Student: What is the target, and where does the binder sit?

Tutor: It is a KTSC domain-containing protein from Fistulifera, possibly just one domain of it. The site is a largely helical surface rich in aromatic and other nonpolar side chains, bordered by loops and strands.

Student: Here are the starting sequences.

Target: MKIINISISEELECIDIENGTVDVSVELSDGYTYKLRFATPKYIEFLIDKEKMDYYRPSYPFNFVSKLTREVIEQGVKDLLKYDAYWLKVYHFAGSLGMIDKSTFDKLKTNHSKEKLNDLDD

Binder, a 67-residue minibinder: SPILPPAEVARRLAAIRAAFENGTEPLPDLMDRGLDLVRRSSSRELKKQIVRLLFPIHYAIEEARRQ

How are substitutions judged?

Tutor: Each step is compared with the incumbent, the best design so far. All structures and effects on binding are computed, not measured.

Student: Would you expect K47A+L54F to help this binder engage the target?

Tutor: No, it should hinder engagement greatly. In the binder's third helix, K47 rests against target L97, while L54 only grazes target V90. The variant has no reliable pose. Alanine's short reach or phenylalanine's bulk could be responsible.

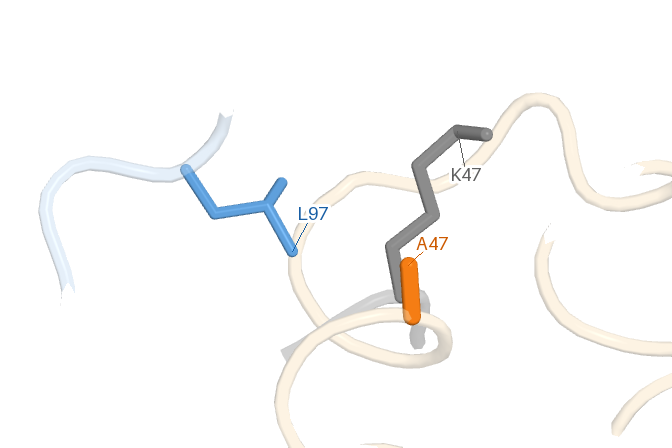
K47A near target L97, with the variant overlaid on the earlier pose and, as in all close-ups, the old side chain gray, the new orange and target residues blue. These views use one predicted model apiece and draw its polar contacts as dashes; the text goes by what most predictions agree on, which may be fewer bonds.

Student: Does P56Y hurt binding?

Tutor: Yes, it is predicted to hurt. P56, in the third helix, has no steady target contact, yet tyrosine leaves the pose uncertain. The contacts don't explain why.

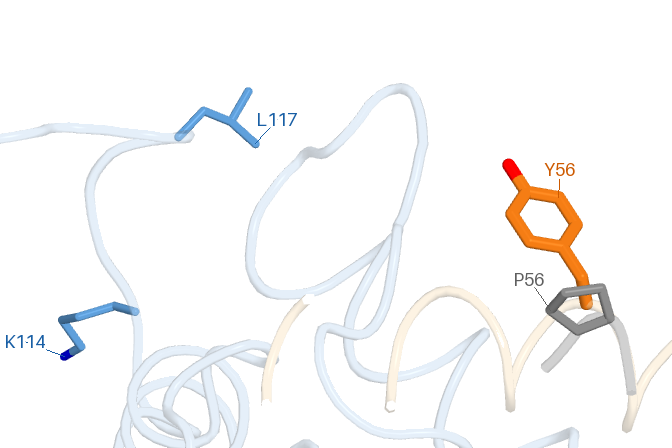
P56Y with target K114 and L117.

Student: What is your verdict on R44I+Y59W: help, hindrance or neither?

Tutor: Neither, by prediction. In the third helix, R44 hydrogen-bonds to the backbone of target S96 and L97, whereas isoleucine just brushes L97. Tryptophan keeps Y59's packing on target W87 but drops its hydrogen bonds to target D101 and T104. Those bonds seem dispensable, unless the substitutions offset each other.

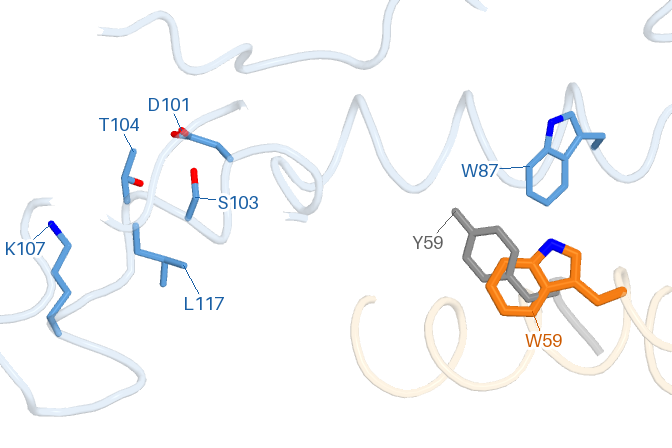
Y59W with target W87, D101, T104 and nearby residues.

Student: Should R39M+R65F bind worse than the incumbent?

Tutor: Yes, it should bind worse, and its placement is uncertain. R39, in the second helix, lies against target Y32 and F93 and hydrogen-bonds to target Y34. R65, in the third, packs and hydrogen-bonds with target Y83. Neither replacement side chain can donate those bonds, though either substitution could be the cause.

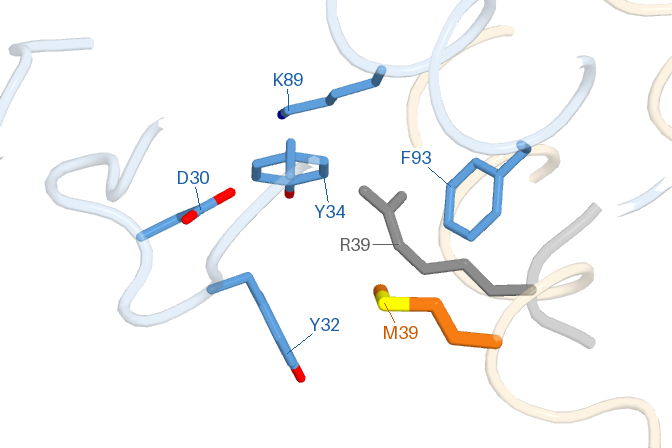
R39M with target Y32, Y34, K89 and F93.

Student: Is the interaction likely to be reinforced by P56M?

Tutor: No, it is likely left as is. Like proline, methionine finds no steady target contact. Proline itself therefore seems unnecessary, and the earlier trouble may reflect tyrosine's rigid bulk.

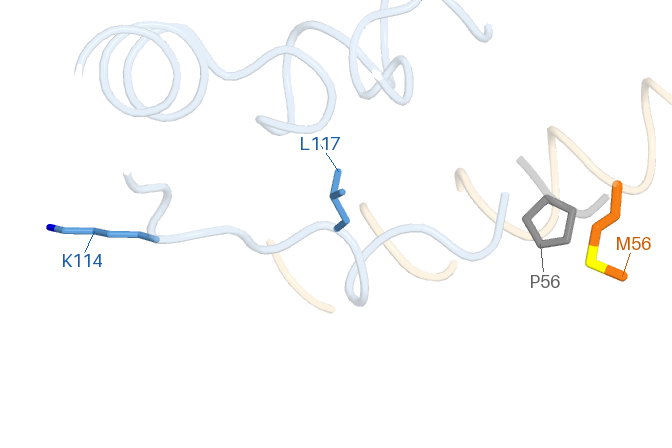
P56M with target K114 and L117.

Student: Is H58G+I61L tolerated without loss of affinity?

Tutor: Yes, and predicted affinity even improves, making this the incumbent. Both sit in the third helix. Glycine gives up most of H58's contact with target W87, while leucine packs on target Y86 as isoleucine does. Binder E62 now packs and hydrogen-bonds with W87, and binder L54 settles against target V90. Removing histidine may let the helix seat better, but neither substitution can be credited alone.

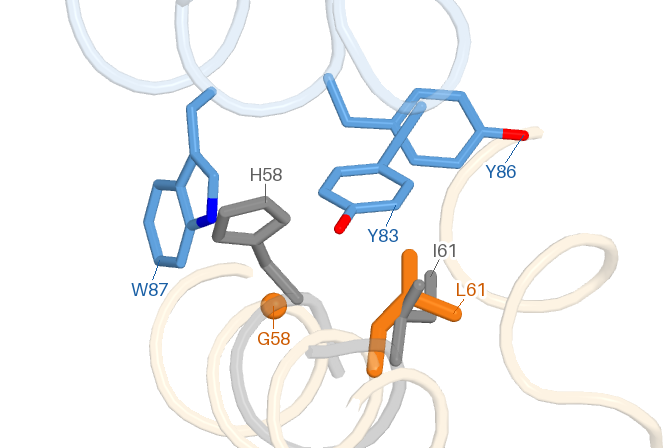
H58G+I61L with target Y83, Y86 and W87.

Student: Would you expect L35Y to help engagement?

Tutor: No, it should hinder it. L35, in the second helix, nestles among target Y86, K89 and F93. Tyrosine keeps these, reaches target V90 and hydrogen-bonds to Y86's backbone, but binder M31 loses V90. The larger ring may crowd its neighbors despite the added contacts.

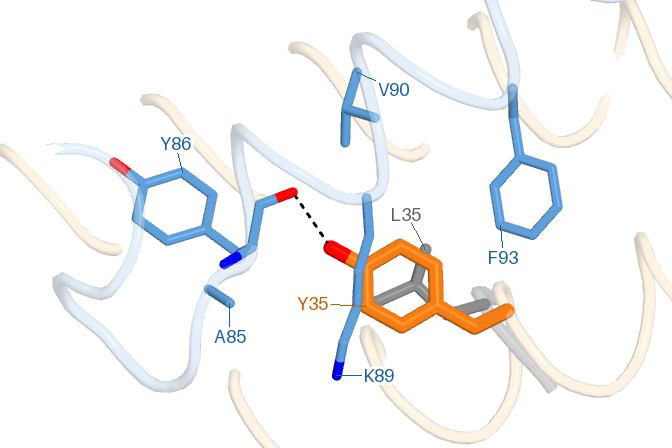
L35Y with target Y86, K89, V90 and F93.

Student: Does K48R hurt binding?

Tutor: No, predicted binding is essentially unchanged. Both side chains reach from the third helix to target L97 and M99. Arginine trades lysine's salt bridge with target D122 for a hydrogen bond to L97's backbone. Elsewhere, binder R44 gains a hydrogen bond and binder Y59 loses one, so the exchanges may balance.

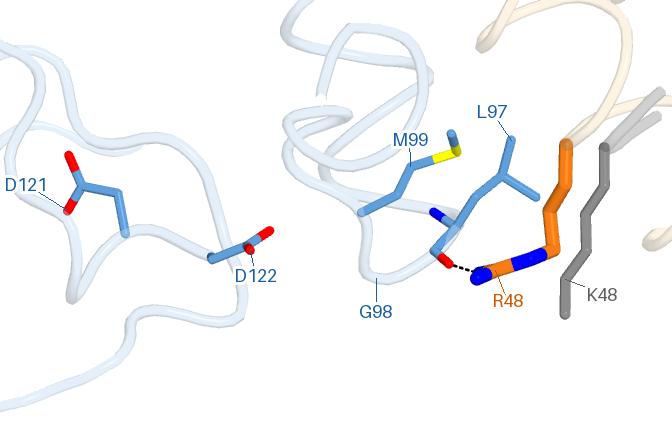
K48R with target L97, M99, D121 and D122.

Student: Is M31F+R39A a help, a hindrance or neither?

Tutor: A large predicted hindrance, with no dependable pose. In the second helix, flexible M31 fits against target Y86 and V90, where a rigid ring may not. Alanine cannot reproduce R39's packing or its bond to target Y34. Both variants lacking R39 fare poorly, but each carries another substitution.

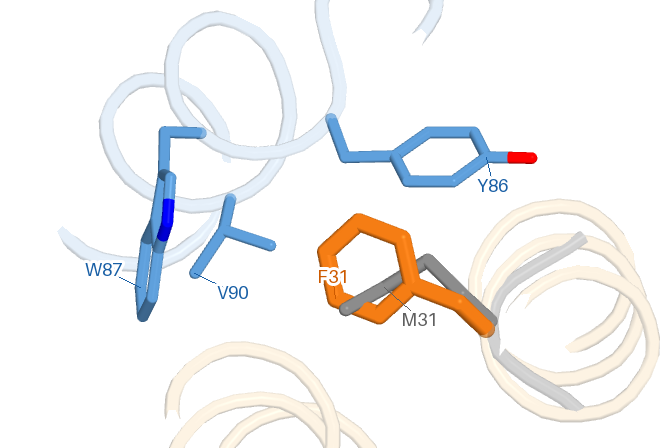
M31F near target Y86, W87 and V90, overlaid on the earlier pose.

Student: Should K48Q+E62L bind worse than the incumbent?

Tutor: No, it should bind about the same. Glutamine retains the packing on target L97 and M99 without the salt bridge. Leucine loses E62's hydrogen bond to target W87 but lies against both W87 and target Y83. Packing may matter more than charge at these positions.

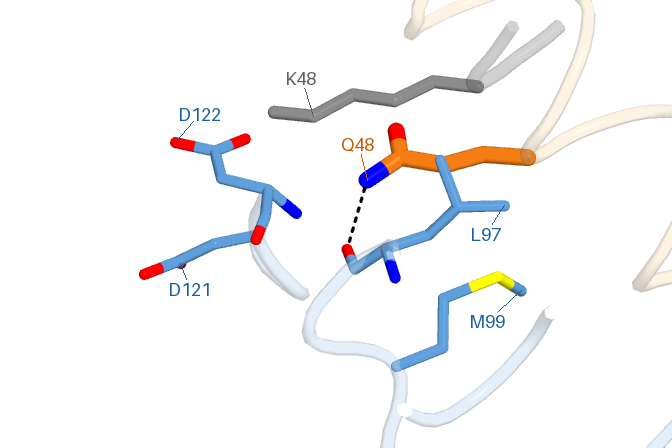
K48Q with target L97, M99, D121 and D122.

Student: Is the interaction likely to be reinforced by F55Y?

Tutor: Yes, likely greatly reinforced, and this becomes the incumbent. In the third helix, tyrosine keeps phenylalanine's packing on target W87, V90 and A94, while losing target Y91 and D101. Binder L54 gains packing and a backbone hydrogen bond with target Y86, and binder L61 shifts from Y86 to target Y83. However, those shifts also accompany K48Q+E62L, and the new hydroxyl shows no hydrogen bond to the target, so the contacts leave the gain unexplained.

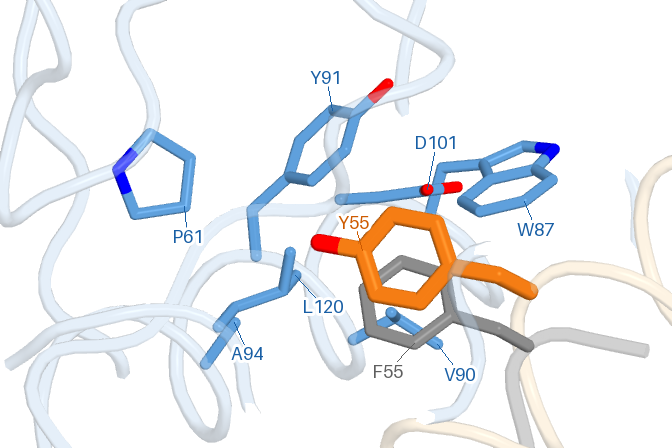
F55Y with target W87, V90, Y91, A94 and D101.

Student: Is L35D tolerated without loss of affinity?

Tutor: No, predicted affinity falls sharply, and no trustworthy pose emerges. Aspartate puts a short, charged side chain where leucine covers target Y86, K89 and F93. Burying that charge probably costs more than K89's positive charge could repay.

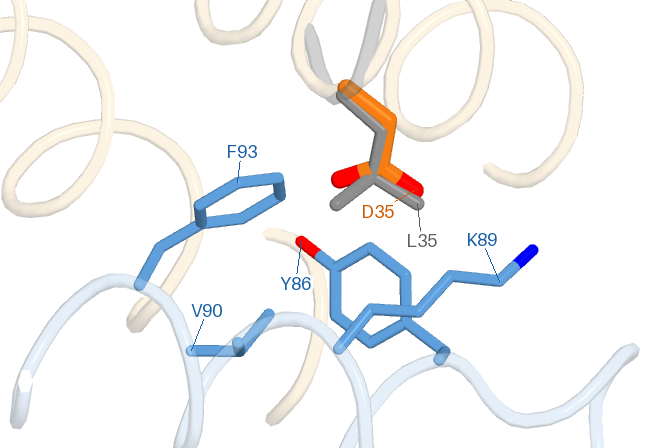
L35D near target Y86, K89, V90 and F93, overlaid on the earlier pose.

Student: Would you expect Y55R to help engagement?

Tutor: No, it should hinder it severely, and the pose becomes uncertain. The nonpolar patch of target W87, V90 and A94 accommodates either aromatic ring tried, but presumably suits a flexible, charged arginine poorly.

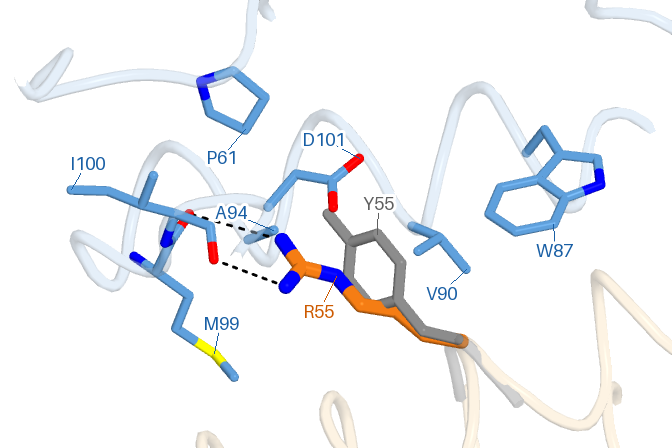
Y55R with target W87, V90, A94 and nearby residues.

Student: Does R52Q hurt binding?

Tutor: No, modelled binding is essentially unchanged. R52, in the third helix, hardly reaches target M99. Glutamine rests against M99 and target K102, but these contacts seem peripheral.

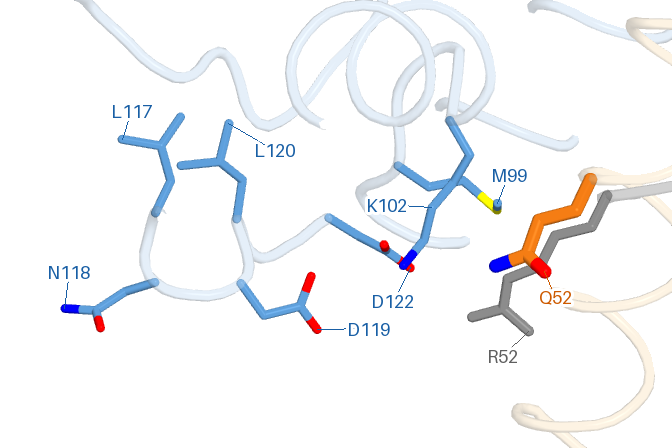
R52Q with target M99, K102 and nearby residues.

Student: And your verdict on L54F?

Tutor: A predicted hindrance. Phenylalanine preserves leucine's packing on target Y86 and V90 and the backbone hydrogen bond to Y86. Elsewhere, binder R39 loses packing on target Y34, while binder K48 gains a bond to target L120's backbone. The ring may be too bulky for this spot, which would also fit the K47A+L54F result.

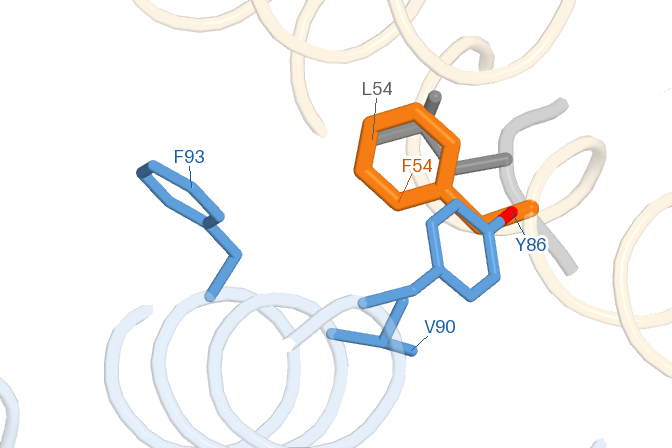
L54F with target Y86, V90 and F93.

Student: Should L61D bind worse than the incumbent?

Tutor: No, it should bind about the same. Leucine leans on target Y83, whereas aspartate makes no steady contact. This position probably lies at the rim, where a charge can stay in water.

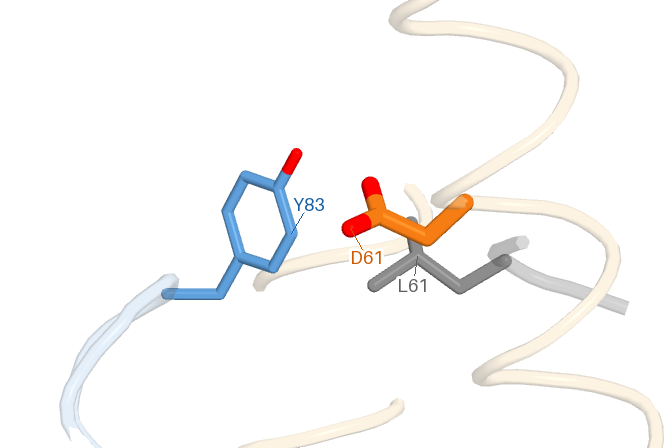
L61D with target Y83.

Student: Which design is best overall?

Tutor: The one carrying F55Y+H58G+I61L, predicted to bind far better than the start, with a confidently modelled interface.

Its sequence is: SPILPPAEVARRLAAIRAAFENGTEPLPDLMDRGLDLVRRSSSRELKKQIVRLLYPIGYALEEARRQ

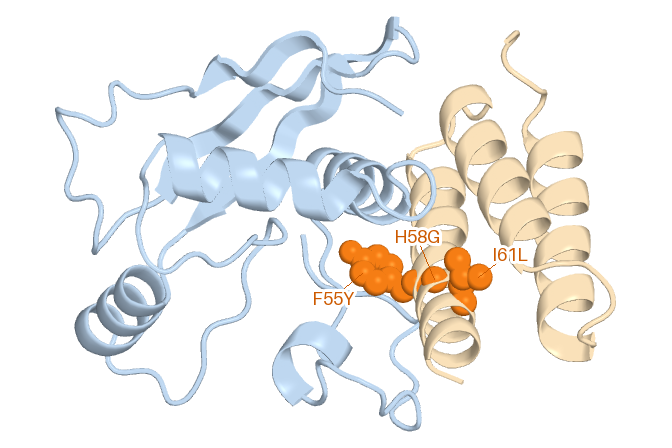
The final complex, with the target pale blue, the binder pale orange and side chains differing from the start as orange spheres.

Student: What does this target want from a binder?

Tutor: The predictions favor a closely fitted nonpolar core. Binder position 55 wants an aromatic ring over target W87, V90 and A94, with tyrosine the best tried. Leucine suits binder 35, against target Y86, K89 and F93, and binder 54, against Y86 and V90. G58 with L61 is favored as a pair. Binder M31, R39, K47 and R65 are worth keeping, though the evidence comes only from paired substitutions.

Binder positions 44, 48, 52, 59, 61 and 62 accept the alternatives tried with little predicted change. The predictions argue against aspartate at 35, arginine at 55, and aromatic rings at 35, 54 or 56.